# Shaping a nanobody against a polyhydroxyalkanoic acid system protein

The surface covered by this nanobody consisted of a largely hydrophobic helical stretch, neighbouring loops and a few charged side chains. It belonged to a polyhydroxyalkanoic acid system protein from Acidobacteriota.

Target sequence, possibly a single domain: MRGATGTGPVVGLRRMSTLTIEVPTIKGMDDLRETLDAALHEEFPGGMLKWRWEGDVIELWGPGAKGRILREEGQLVGRADLGPPASLMRPVIEKKMTRVLQKVAV

Starting nanobody: QVQLQESGGGLVQAGGSLRLSCVASGRTISDDVVVWFRQAPGKERKFVAAILGRRISYAESVKGRFTISRDNAKNTVHLQMNSLKPEDTAVYYCHSIDEDGYENYWGKGTQVTVSS

Computed backbone of the complex, before any changes:
């Protein structure tokens, strides 16, 4: 039984899917810059995913996607919010981003 | 050689309808994510609609007016566009991504022009 009795427009639920990937590494972000850029170009060809370095953090974005990659406590961490159309492709995005992070972390 | 070819664009009056098709050759796209994007002059490509199996998503600006569908027998994805507005004027591109995410392809686009 719902108790929703509001009189104005209903604020819609955000249709976002949160993605977090953590990969152990002993490397600092300075050691990862060139290989991270190369791995991102390899896994996300075609120009749909864009990114920018902000200090030691990569900000990333694409159609329906925003995220970042950073180093936290011995780990390389990717975090993203995915909406349409990116949310439809979540398994693909997760697989490809995991490959990026794993490749550069070794 | 994999190719995607869009068709069905043209000039139409506001309130009218068009049906776009994206036909694939060189690979079967029945298991692909297929996305329609559109691009107005001087603007970036914007998401319109996507289909993966039975899952469908639309941009908010086209919900209720556009319908994406798949005809696997013809290796084709369609975009039925109803109640067209001048704001829908753009080149429409189809884009396919295989289920493993390594092969992705773009069509060359088809022009849709909606006059007042």
């Amino acid at each position: 039984m719902r108790g929703a009795t509001g009189t104005g427009p209903v604020v819609g639920l955000r249709r976002m899917s949160t993605l977090t990937i953590e990969v152990p590494t002993i490397k600092g972000m300075d050691d990862l810059r060139e290989t991270l850029d190369a791995a991102l170009h390899e896994e996300f060809p075609g120009g749909m995913l864009k990114w920018r370095w902000e200090g030691d953090v990569i900000e990333l974005w694409g159609p329906g996607a925003k995220g970042r990659i950073l180093r936290e406590e011995g780990q390389l961490v990717g975090r993203a919010d995915l909406g349409p159309p990116a949310s439809l492709m979540r398994p693909v995005i997760e697989k490809k981003m995991t490959r990026v992070l794993q490749k550069v972390a070794v | 050689q994999v190719q995607l070819q869009e068709s069905g664009g043209g000039l139409v009056q506001a309130g009218g309808s068009l049906r776009l098709s994206c036909v694939a050759s060189g690979r079967t796209i029945s298991d692909d994510v297929v996305v329609w994007f559109r691009q107005a002059p001087g603007k970036e490509r914007k998401f319109v609609a996507a289909i993966l199996g039975r899952r469908i998503s639309y941009a908010e600006s086209v919900k209720g007016r556009f319908t994406i569908s798949r005809d696997n027998a013809k290796n084709t994805v369609h975009l039925q566009m109803n109640s067209l507005k001048p704001e829908d004027t753009a080149v429409y591109y189809c884009h396919s991504i295989d289920e493993d995410g390594y092969e992705n392809y773009w069509g060359k686009g088809t022009q849709v022009t909606v006059s007042s």

All structures and binding effects described here came from prediction, not from laboratory measurement. Residues are numbered sequentially along each chain, not by an antibody scheme. Each trial modified the template, meaning the best design up to that point.

## 1. Ile97 to Trp

Compared with the template, the binder carrying Ile97 to Trp in CDR3 showed a predicted loss of affinity. Isoleucine had rested against target Met89, whereas the variant could not be placed reliably. The indole may have been too bulky.

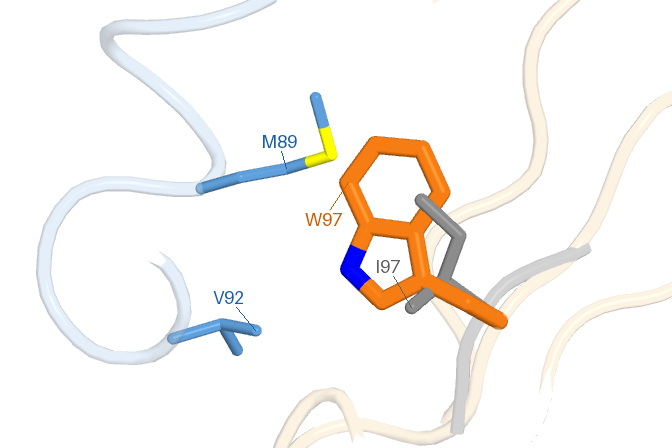
Ile97 to Trp overlaid on the earlier pose, with the old side chain gray, the new one orange and target Met89 and Val92 blue. Throughout, dashed lines are the polar contacts of just the one model drawn; the discussion ignores those that don't recur across predictions.

## 2. Gly101 to Phe and Asn104 to Asp

With Gly101 to Phe and Asn104 to Asp in CDR3, predicted binding was about the same, and neither was kept. The ring reached target Phe44, Met48, Met89, Val92, Ile93 and Lys96, while the backbone hydrogen bond to Lys96 passed from binder position 101 to Asp100. Binder Asp104 and Ile97 met target Met48 as framework Phe37 and Trp106 left it, so gains and losses may have cancelled.

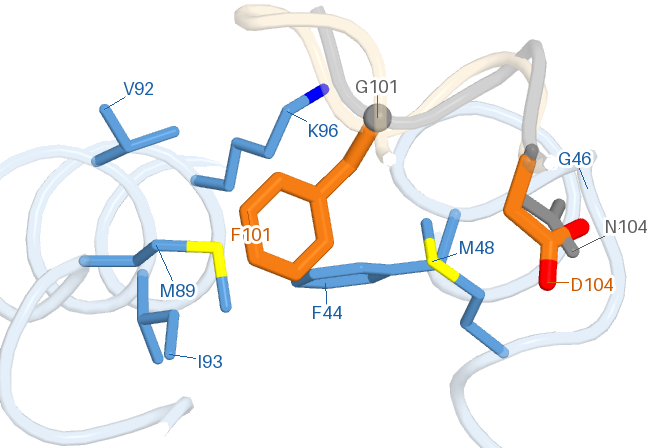
Gly101 to Phe and Asn104 to Asp near target Phe44, Met48, Met89 and Lys96, with the old binder overlaid on the new pose.

## 3. Arg54 to Gly and Ser57 to Glu

The prediction was that Arg54 to Gly with Ser57 to Glu strengthened binding, and this CDR2 pair entered the template. Position 54 had no stable contact either way. Glu57 kept serine's contact with target Leu88 and added Pro84. Elsewhere, binder Tyr102 gained target Lys96, and binder Asp100 lost its salt bridge to target Lys95. Glutamate's longer reach may have helped, but neither replacement was tested alone.

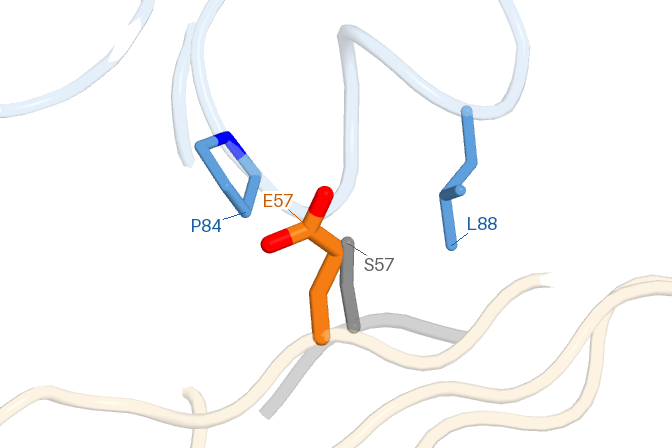
Ser57 to Glu beside target Pro84 and Leu88.

## 4. Gly101 to Met

Gly101 to Met was a large predicted improvement and was carried forward. Methionine preserved glycine's backbone hydrogen bond to target Lys96 while settling against target Phe44, Met89, Val92, Ile93 and Lys96. Binder Leu52 gained target Leu88, binder Asn104 bonded to the backbone of target Gly46, and target Met48 again traded the two framework contacts for binder Ile97.

A flexible, nonpolar chain probably filled a hollow that glycine had left empty. Phenylalanine had reached the same patch without a net benefit, though alongside a second replacement.

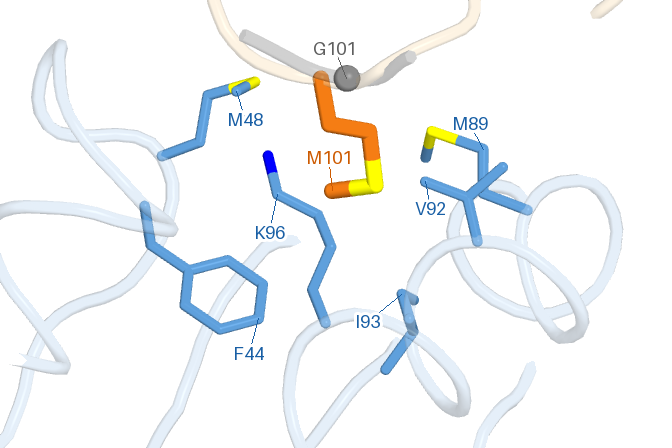
Gly101 to Met among target Phe44, Met48, Met89, Val92, Ile93 and Lys96.

## 5. Tyr58 to Val

Relative to the template, Tyr58 to Val showed essentially no change in computed affinity and was dropped. Neither side chain at this CDR2 position touched the target consistently, which probably explains the indifference.

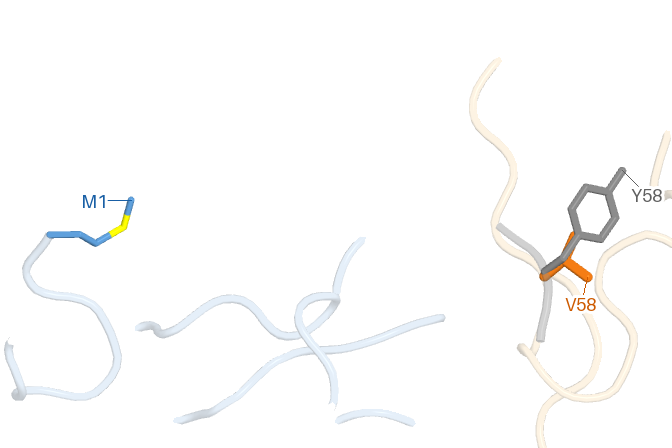
Tyr58 to Val, shown with target Met1.

## 6. Val33 to Leu

With Val33 to Leu in CDR1, modelled binding was stronger, and the variant became the template. Valine had touched target Met89; leucine, one carbon longer, spanned both Leu88 and Met89. Covering these hydrophobic neighbours apparently outweighed binder Ile97 losing its packing against target Met48 and Met89.

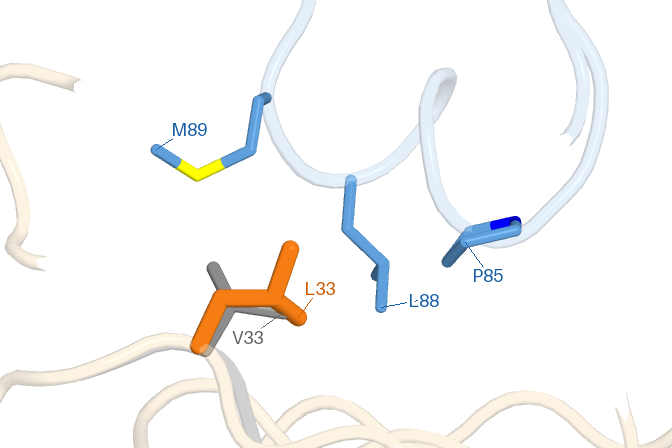
Val33 to Leu beside target Pro85, Leu88 and Met89.

## 7. Asp100 to Glu

Asp100 to Glu in CDR3 was predicted to leave binding about unchanged, so the template stood. Glutamate retained the backbone hydrogen bond to target Lys96 and added a salt bridge to Lys95. Such pairs often yield little, because both charges give up favourable interactions with water.

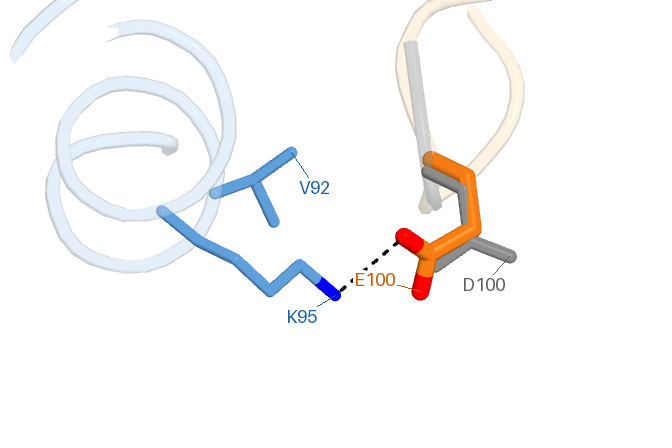
Asp100 to Glu near target Val92 and Lys95.

## 8. Glu57 to Phe

Glu57 to Phe was a predicted setback and was discarded. Both side chains lay against target Pro84 and Leu88, so the contacts did not explain the loss. Greater hydrophobicity was evidently not enough at this CDR2 position.

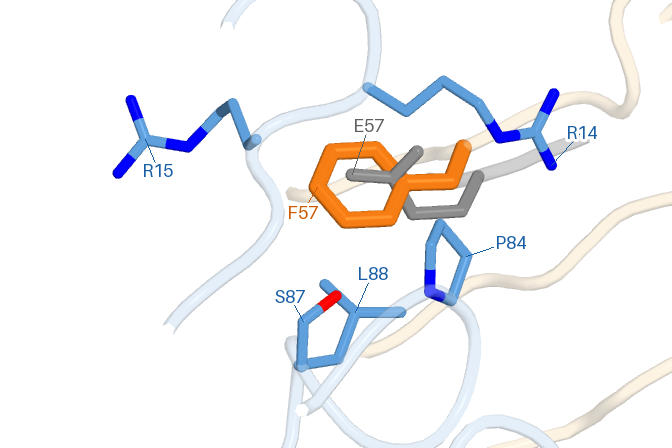
Glu57 to Phe with target Arg14, Arg15, Pro84, Ser87 and Leu88.

## 9. Val35 to Trp and Glu99 to Leu

Against the template, the binder carrying Val35 to Trp and Glu99 to Leu showed a large loss of predicted affinity. Val35 in CDR1 had sat against target Pro85, and Glu99 in CDR3 had grazed target Met89 and Val92. The rejected variant had no dependable pose. Crowding by tryptophan was plausible, but removing the glutamate could also have mattered.

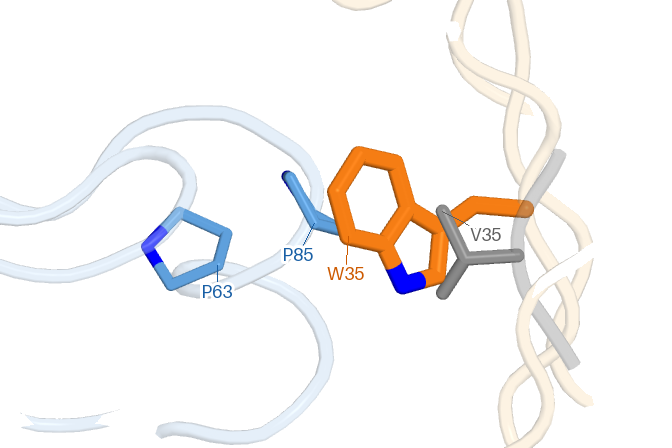
Val35 to Trp near target Pro63 and Pro85.

## 10. Tyr102 to Trp

With Tyr102 to Trp in CDR3, predicted binding was weaker, and tyrosine stayed. It had hydrogen-bonded to target Glu43 and Arg99 while leaning on Glu43, Pro45 and Lys96. Tryptophan lost both bonds and spread onto target Phe44, Met89, Val92 and Ile93. Binder Met101 lost target Phe44, and binder Asp100 its bond to target Lys96. The larger ring seemingly gave up polar anchors to compete for an occupied patch.

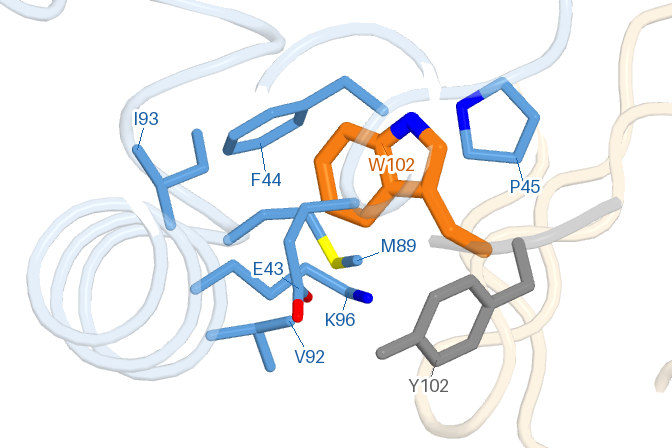
Tyr102 to Trp among target Glu43, Phe44, Pro45, Met89 and Lys96.

## 11. Arg55 to His

Arg55 to His in CDR2 left expected binding about the same and was not adopted. Arginine had lain against target Leu88 and hydrogen-bonded to its backbone, while histidine only brushed it. Those arginine contacts therefore seemed to contribute little.

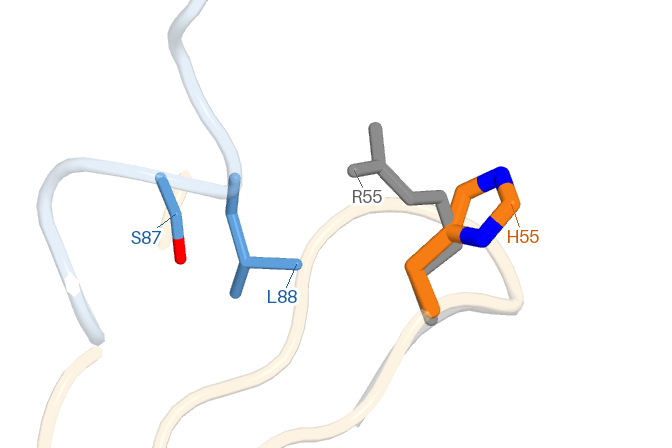
Arg55 to His beside target Ser87 and Leu88.

## 12. Val35 to Ile and Glu99 to Ile

Val35 to Ile with Glu99 to Ile was a large computed setback, and both were discarded. Ile35 still touched target Pro85, and Ile99 settled on target Met89. However, binder Met101 lost target Ile93 and its bond to Lys96, and binder Tyr102 lost its bond to target Glu43. As in trial 9, enlarging residue 35 while making residue 99 hydrophobic fared badly, here perhaps by unseating CDR3. Neither trial separated the two effects.

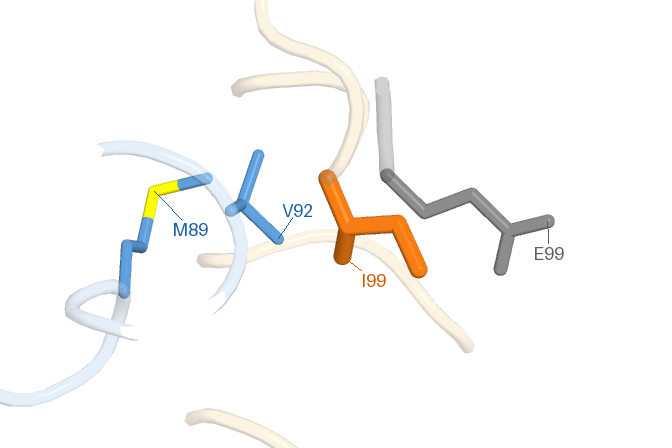
Glu99 to Ile beside target Met89 and Val92.

## 13. Asn104 to Tyr

Compared with the template, Asn104 to Tyr showed no clear change in predicted affinity and was not kept. Tyrosine covered target Pro45, Gly46 and Met48, and binder Phe37, His95 and Trp106 also gained Met48. Losing asparagine's hydrogen bond to the target Gly46 backbone may have offset the extra packing.

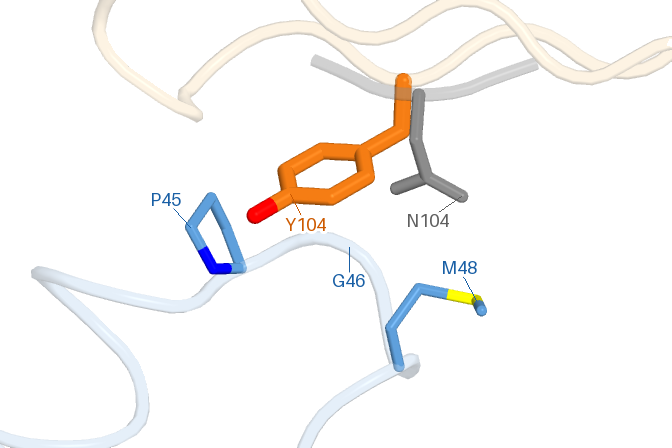
Asn104 to Tyr with target Pro45, Gly46 and Met48.

## 14. Arg55 to Tyr

With Arg55 to Tyr in place, modelled binding roughly matched the template, which was retained. Like histidine, tyrosine gave up the backbone hydrogen bond and only skimmed target Leu88, again suggesting that the bond was dispensable.

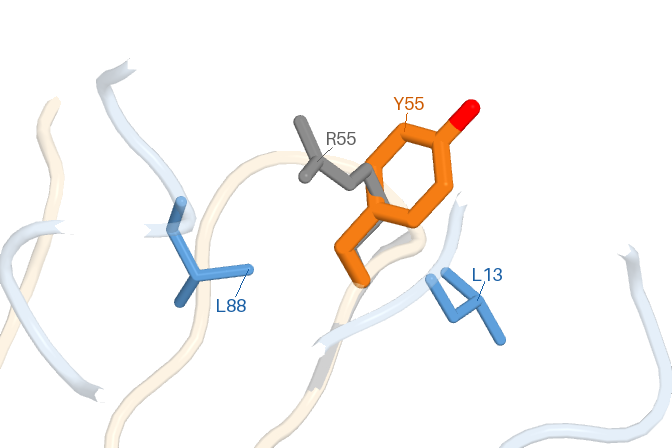
Arg55 to Tyr near target Leu13 and Leu88, with the old binder overlaid on the new pose.

## 15. Arg55 to Phe and Tyr102 to Phe

Arg55 to Phe with Tyr102 to Phe was predicted to weaken binding greatly and was rejected. The binder shifted, and Phe55 left target Leu88 for Val10. Lacking a hydroxyl, Phe102 lost the bonds to target Glu43 and Arg99 and moved onto the hydrophobic patch, where binder Met101 lost target Phe44 and Met89. The resemblance to trial 10 pointed toward position 102, although Phe55 could have shared the blame.

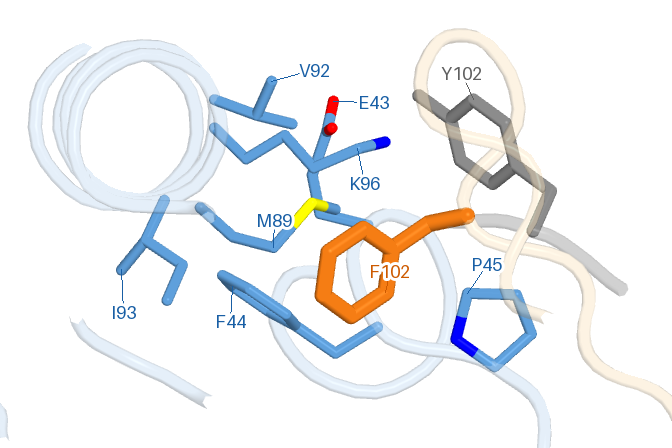
Tyr102 to Phe among target Glu43, Phe44, Met89, Val92 and Lys96.

## 16. Leu33 to Met and Met101 to Phe

Leu33 to Met with Met101 to Phe was a predicted setback, leaving the template unchanged. Met33 added target Pro85 to leucine's contacts. Phe101 kept the backbone bond to target Lys96 but lost Val92 and Ile93. A rigid ring may have followed this surface less well than methionine, though its effect was not isolated.

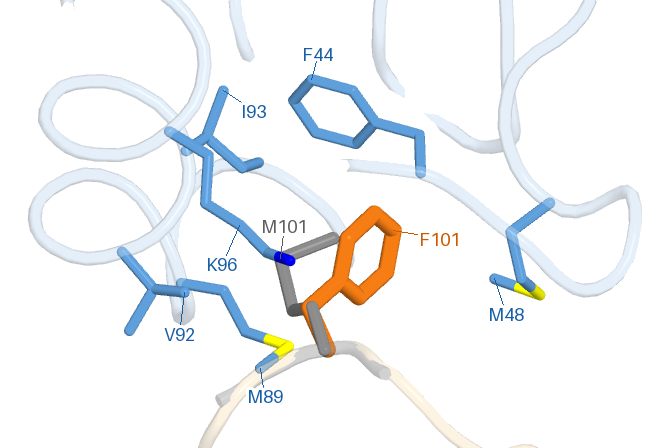
Met101 to Phe among target Phe44, Met48, Met89, Val92, Ile93 and Lys96.

## 17. Ala50 to Val and Ile97 to Val

The binder carrying Ala50 to Val and Ile97 to Val showed about the template's computed affinity and was set aside. In CDR2, Val50 pressed on target Pro85 and Leu88, which alanine had scarcely reached. Position 97 stayed in marginal contact with target Met48. These modest size changes appeared to be tolerated together.

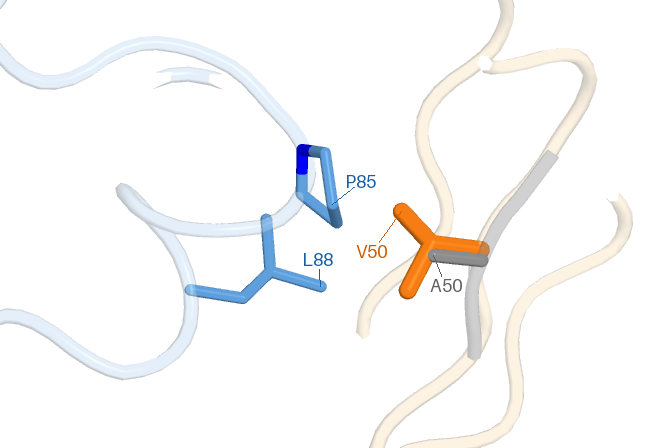
Ala50 to Val beside target Pro85 and Leu88.

## 18. Ala50 to His

With Ala50 to His in place, predicted binding was far weaker, and alanine stayed. Histidine touched target Pro84, Pro85 and Leu88, and binder Glu57 gained a hydrogen bond to target Ser87. Yet target Leu88 lost its packing with binder Leu33 and Glu57 and its bond to binder Arg55. The bulky, polar ring probably wedged these neighbours away.

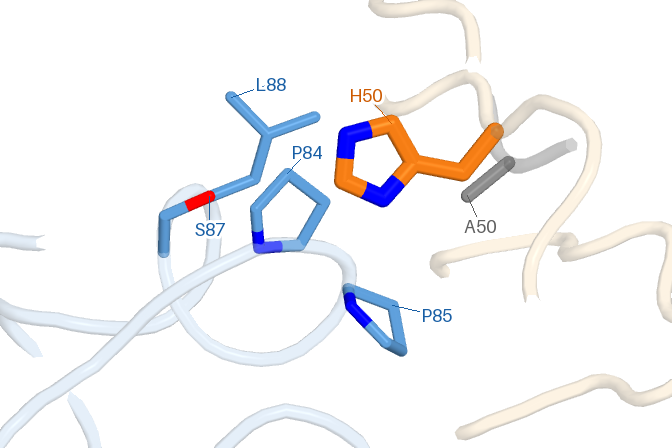
Ala50 to His with target Pro84, Pro85, Ser87 and Leu88.

## The final design

The best design was the template from trial 6, predicted to bind far better than the starting nanobody. It carried Val33 to Leu, Arg54 to Gly, Ser57 to Glu and Gly101 to Met, and its interface was modelled with confidence.

Final sequence: QVQLQESGGGLVQAGGSLRLSCVASGRTISDDLVVWFRQAPGKERKFVAAILGGRIEYAESVKGRFTISRDNAKNTVHLQMNSLKPEDTAVYYCHSIDEDMYENYWGKGTQVTVSS

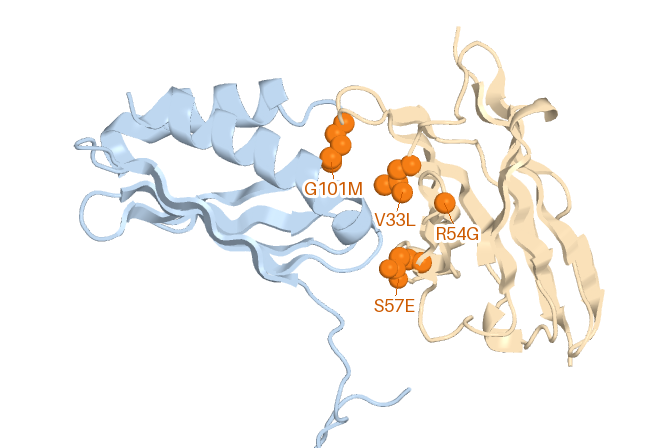
The final complex, with the target pale blue, the binder pale orange and side chains that differ from the start as orange spheres.

## What this target wants from a binder

In CDR3, the predictions favoured a flexible hydrophobic methionine at 101, filling the patch around target Phe44, Met89, Val92 and Ile93. Beside it they favoured tyrosine at 102, hydrogen-bonded to target Glu43 and Arg99. Along the target stretch from Pro84 to Met89, they favoured binder leucine at 33, a small residue at 50, and glutamate over phenylalanine at 57. Binder positions 55, 58, 100 and 104 tolerated the single replacements tried.

The predictions argued against tryptophan at binder position 97, histidine at 50, other aromatic rings at 102, and enlarging Val35 while making Glu99 hydrophobic. Added contacts tended to disappoint when they disturbed binder Met101 and Tyr102 or the packing around target Leu88.